Researcher: The target is a bacterial acylphosphatase.

Target sequence: MDEVARLRALVSGVVQGVGFRWFVQRHARALGLSGYVRNLSDGRVEVVAEGGRAELEALVAHLRQGPPAARVRAVDVTWEPRSADPGEPRSKGDAPGFQIC

Starting minibinder: SLEDVSDEDIAESIKVKEKILKKAIKKGYLSKEIIKAYNDASKVIKKIKDNKSYLKAKLLANGIAFDELEEKGVDTEELLNQ

Modeller: All the structures and binding outcomes here are computed predictions, not measurements.

Researcher: What does the first trial, E12->D + G63->A, do to the binder?

Modeller: It is predicted to be helpful, and this design becomes the parent for further changes. Position 12 in helix 1 grazes target R71 before and after, as position 63 in helix 3 does target G17. These faint contacts don't explain the gain or say which change supplies it.

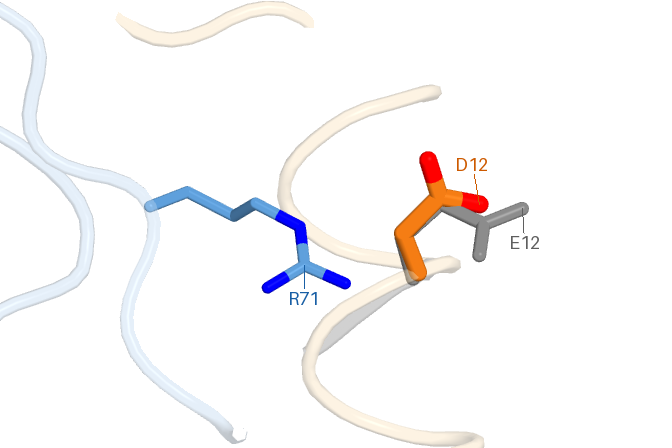
E12->D beside target R71, with the old side chain gray, the new one orange and the target blue. Each close-up shows one of several predicted models, with close polar atoms joined by dashes; the discussion ignores those that don't recur across predictions.

Researcher: What about A63->I?

Modeller: That design is less likely to bind, by the model, so alanine stays. Isoleucine presses against target G17, and binder E77 gains a salt bridge to target R26. Despite the added contact, a branched side chain may be too bulky this near the target's loop.

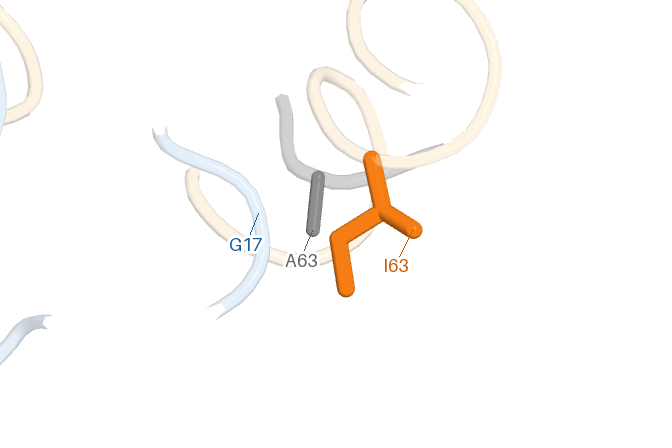
A63->I next to target G17.

Researcher: And D4->E + K17->R, which preserves both charges?

Modeller: The pair is predicted to be harmful and is dropped. Loop position 4 still only brushes target R73. In helix 1, K17 hydrogen-bonds to the backbone of target G17 and lies against V18 and A69. Arginine keeps V18, loses A69 and bonds to target Q16's backbone instead, which may suit this loop less well.

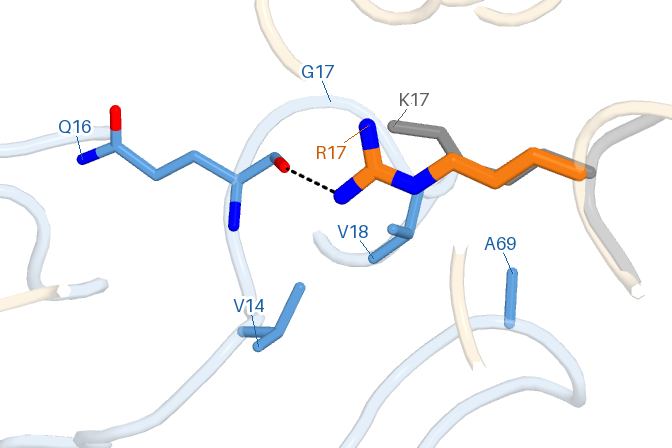
K17->R among target Q16, G17, V18 and A69.

Researcher: How does D9->E + E70->R fare?

Modeller: Binding becomes far less likely, by the model, with no reliable placement of the binder. In the parent, D9 rests on target R71, while E70 in helix 3 forms a salt bridge with target R21 and hydrogen-bonds to the backbone of R21 and W22. Reversing that charge plausibly disrupts the arrangement, though D9->E may contribute.

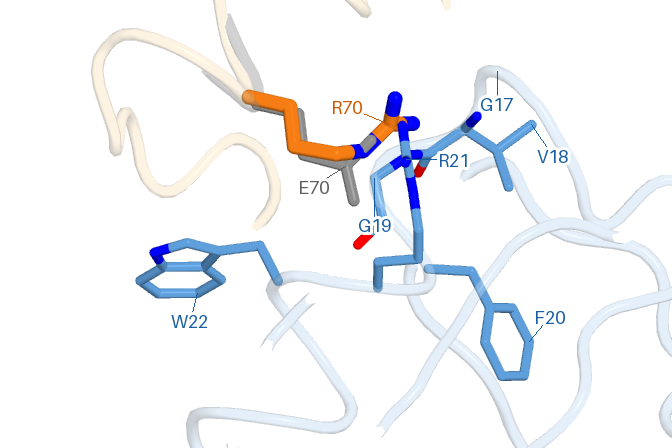
E70->R laid onto the parent's pose, near target G19, F20, R21 and W22.

Researcher: What happens with E77->V + L80->M in helix 4?

Modeller: The prediction is that it harms binding. Both original residues lean on target P68. Valine still does, but methionine finds no lasting contact, and binder E70 loses its hydrogen bond to target R21's backbone. Either loss could matter.

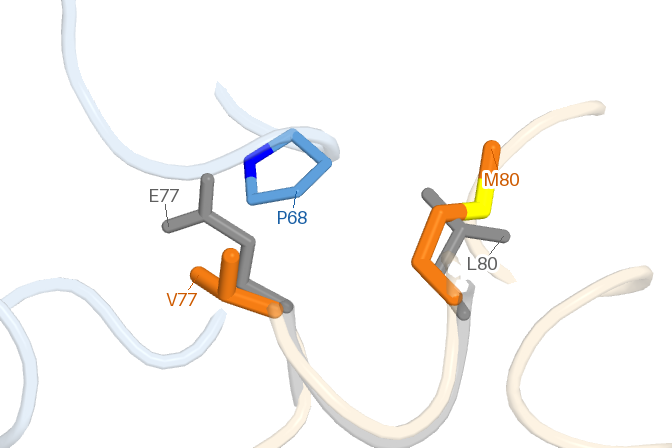
E77->V + L80->M around target P68.

Researcher: And S13->M + D75->M?

Modeller: These are predicted to be very harmful, leaving the binder's position uncertain. The parent's S13 sits against target V14 and hydrogen-bonds to A69's backbone, while its loop residue D75 touches target W22 and pairs with R26. Methionine offers neither a hydroxyl nor a charge, so either change could be responsible.

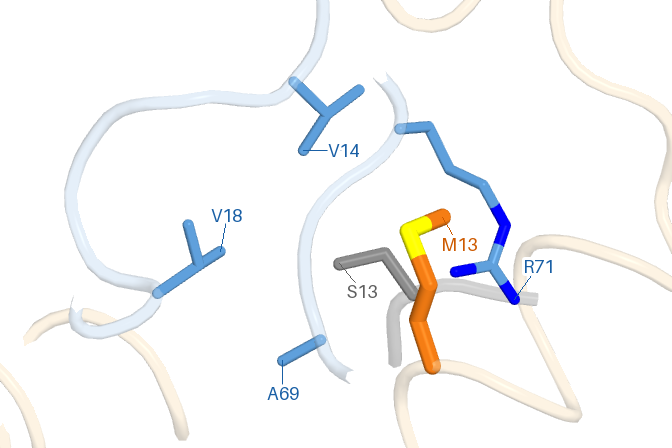
S13->M with target V14, V18, A69 and R71.

Researcher: What does G73->V do in that same binder loop?

Modeller: It makes the design far less likely to bind, by the model. Glycine's backbone hydrogen bond to target W22 gives way to valine packing. Binder D75 also loses target W22, F66 loses target G17, and E70 loses its bond to target R21's backbone. The loop probably needs glycine's small size or flexibility to seat its neighbours.

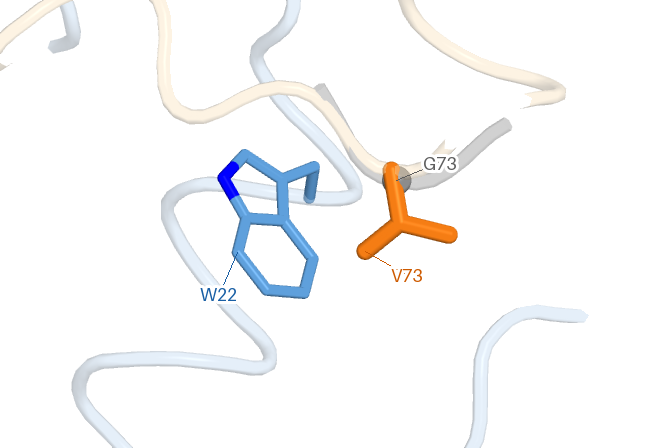
G73->V beside target W22.

Researcher: How about D9->R + I10->V in helix 1?

Modeller: This trial is predicted to be very harmful. Position 9 still meets target R71, and position 10 still skims target V14. Binder L2 and E77 gain contacts, but S13 comes away from target V14 and D75 from target W22. Repulsion between the arginines is a plausible cause, though it isn't isolated.

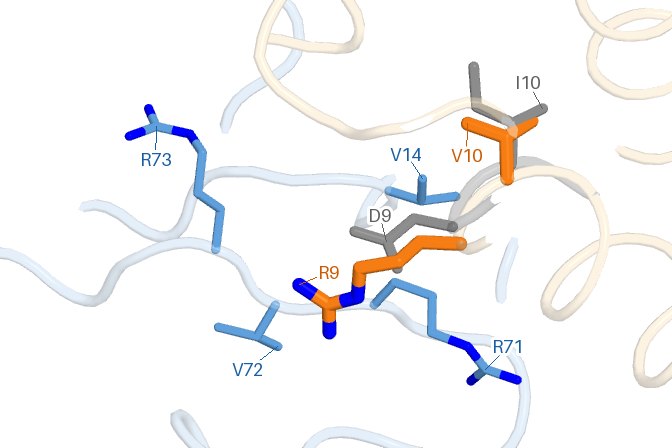
D9->R + I10->V near target V14, R71 and R73.

Researcher: What about E70->Y alone?

Modeller: By the model, binding is less likely. Tyrosine lies against target R21, W22 and I100 but gives up glutamate's salt bridge and backbone hydrogen bonds. Binder K17 and F66 also lose packing. Aromatic contact seems a poor substitute for the carboxylate.

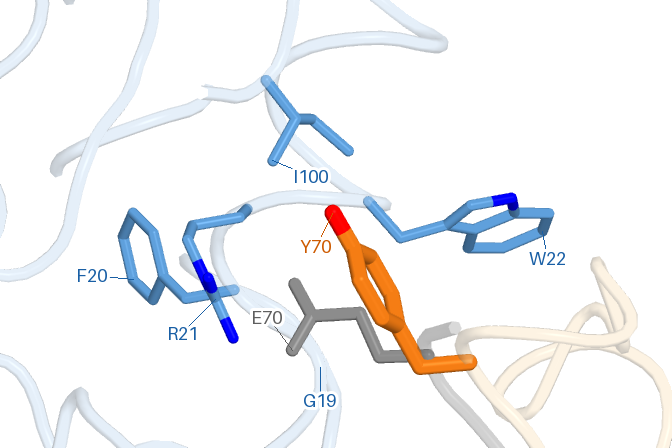
E70->Y with target R21, W22 and I100.

Researcher: And N62->Y in helix 3?

Modeller: It is predicted to be helpful and joins the parent. Neither residue holds a contact with the target, although nearby binder L59 now reaches target V14. The benefit may be indirect, through how the helix sits.

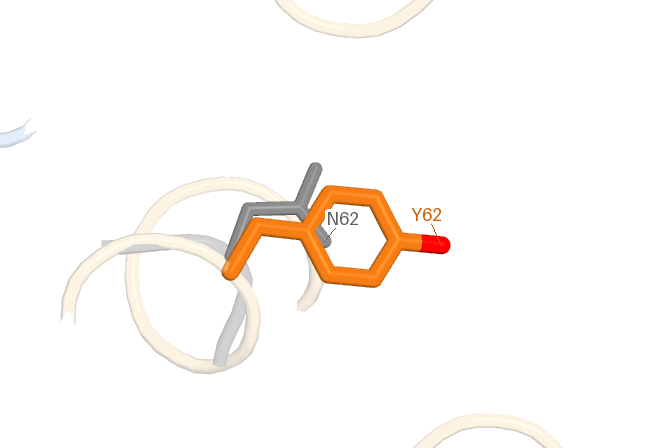
N62->Y, with no target residue close enough to draw.

Researcher: What comes of D9->N + E77->I?

Modeller: The design is far less likely to bind, by the model, and has no dependable bound arrangement. In the parent, D9 touches target R71 and E77 touches target P68. Removing acids may weaken attraction to this arginine-rich surface, but the two effects can't be separated.

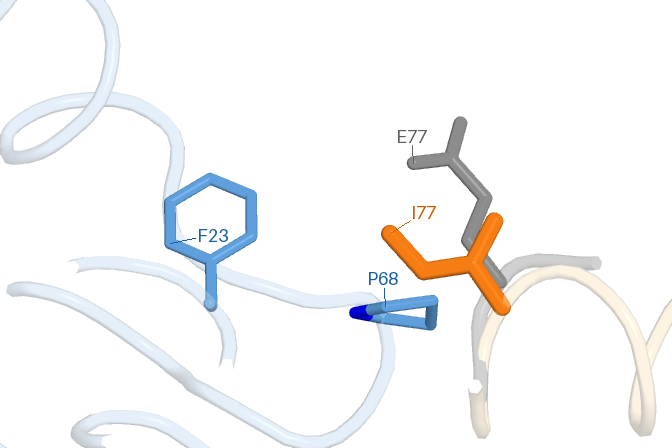
E77->I near target F23 and P68.

Researcher: And A61->K in helix 3?

Modeller: That is predicted to be very harmful. Neither side chain engages the target steadily, while target A69 loses binder F66 and gains binder K17. This small exchange doesn't clearly explain so large an effect.

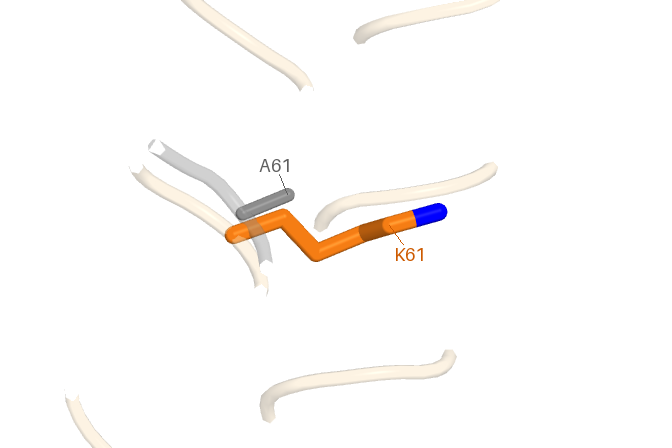
A61->K, with no target residue near enough to show.

Researcher: What does F66->V + L80->Y give?

Modeller: A design far less likely to bind, by the model, which cannot place it with confidence. The parent's F66, in helix 3, covers target G17, V18 and A69, and its L80 meets target P68. Valine probably can't span the ring's patch, though tyrosine might also fit poorly.

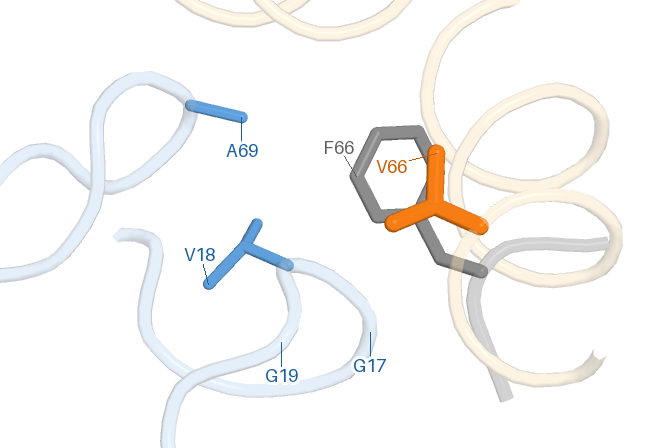
F66->V laid onto the parent's pose, by target G17, V18, G19 and A69.

Researcher: What about A63->G, restoring the starting residue?

Modeller: The change is predicted to be helpful and is carried forward. Both residues just graze target G17, so contacts offer no explanation. It hints that E12->D supplied the first trial's gain, although the parent has since acquired Y62.

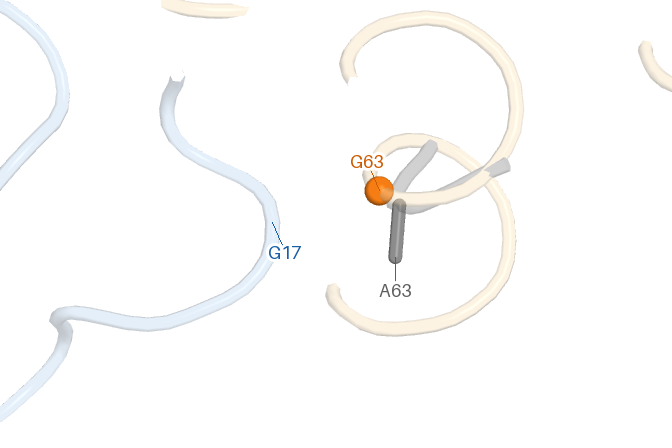
A63->G beside target G17.

Researcher: And L80->M by itself?

Modeller: Binding is less likely, by the model, so leucine stays. Methionine keeps the contact with target P68, and binder K17 gains one with target A69, which leaves the decline unexplained. Perhaps leucine's branched, less flexible side chain fits the proline better.

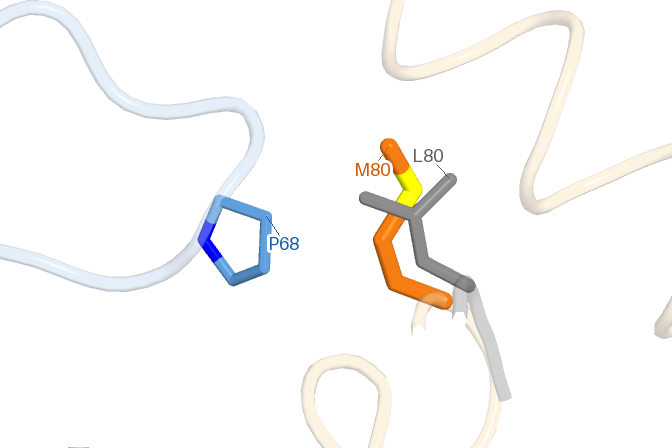
L80->M against target P68.

Researcher: How does K17->Q + Y54->E turn out?

Modeller: This design is more likely to bind, by the model, and becomes the parent. Glutamine stays against target V18 without lysine's hydrogen bond to G17, and position 54 in helix 3 has no stable target contact either way. Binder L59 loses target V14, and E70 loses target G19. The contacts don't account for the gain, and neither change can take sole credit.

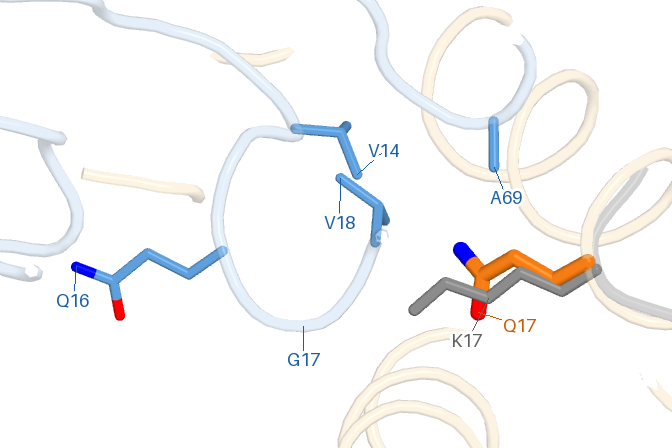
K17->Q among target Q16, G17, V18 and A69.

Researcher: What about L30->K + F66->L?

Modeller: Together they are predicted to be very harmful. Loop position 30 has no settled contact before or after. Leucine at 66 only brushes target G17 and V18 and misses A69. Binder Q17 trades V18 packing for a backbone hydrogen bond, and E70 loses its packing and backbone bond with target R21. Losing the ring may loosen the whole patch.

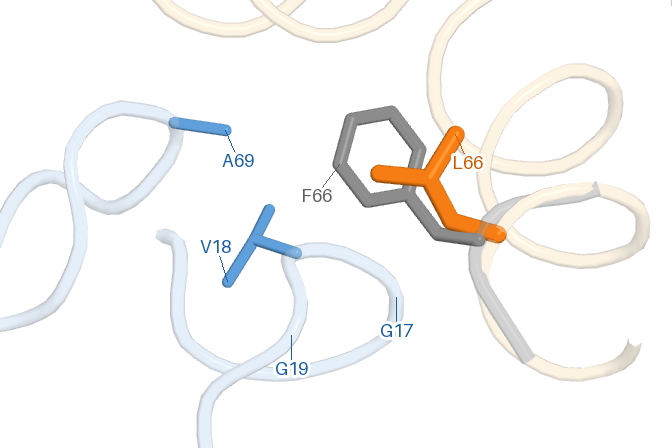
F66->L facing target G17, V18, G19 and A69.

Researcher: And in another pairing, D12->E + F66->L?

Modeller: Again binding is far less likely, by the model. Position 12 remains at the fringe of target R71, while leucine keeps target G17 but loses V18 and A69. Binder E70 and E77 gain contacts nonetheless. The shared F66->L is the natural suspect, though it never appears alone.

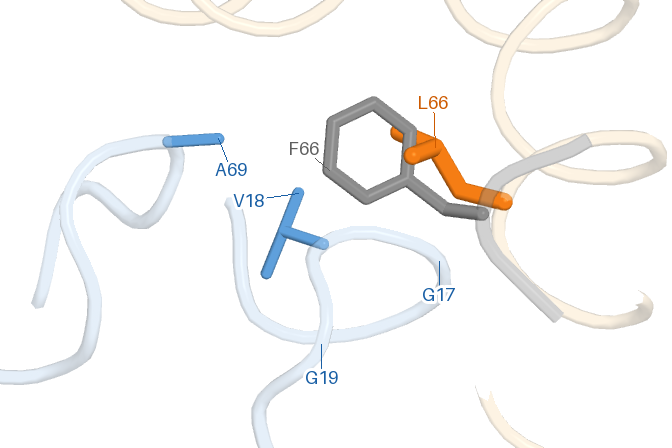
F66->L with target G17, V18, G19 and A69.

Researcher: What does Q17->R + D67->T do?

Modeller: It is predicted to be very harmful, and the parent stands. Arginine keeps target V18 and adds a hydrogen bond to G17's backbone, but threonine in helix 3 loses D67's salt bridge to target R21. That loss may dominate, although arginine at 17 also features in an earlier unfavorable pair.

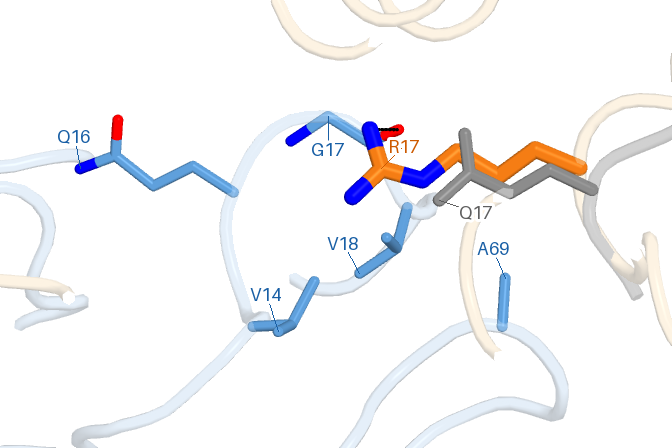
Q17->R near target Q16, G17, V18 and A69.

Researcher: Which design is best overall?

Modeller: The one carrying E12->D + K17->Q + Y54->E + N62->Y, with position 63 back at glycine. By the model, it is far more likely to bind than the start, and its interface is confidently predicted.

Final sequence: SLEDVSDEDIADSIKVQEKILKKAIKKGYLSKEIIKAYNDASKVIKKIKDNKSELKAKLLAYGIAFDELEEKGVDTEELLNQ

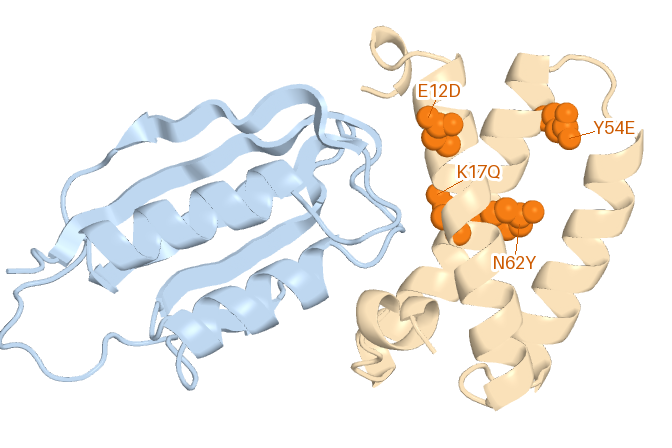
The final complex, with the target pale blue, the binder pale orange and side chains that differ from the start as orange spheres.

Researcher: So what does this target want from a binder?

Modeller: The predictions favor acids facing its arginines and close packing on its loops. Binder E70 pairs with target R21 and bonds to the backbone of R21 and W22. Binder D67 also pairs with R21, D75 pairs with target R26, and D9 rests on target R71.

For packing, they favor an aromatic F66 over target G17, V18 and A69, and leucine at 80 on target P68, alongside binder V16 and E77. Small, polar S13 fits by target V14 and A69, while Q17 meets target V18. Glycine is preferred at binder positions 63 and 73.

Single changes argue against tyrosine at 70, bulk at 63 or 73, lysine at 61 and methionine at 80. Paired changes suggest, less directly, avoiding a smaller residue at 66, methionine at 13, arginine at 17 and the loss of interface acids. The predicted gains come mostly from the edge of the interface or beyond it, with the central acids and aromatic ring left in place.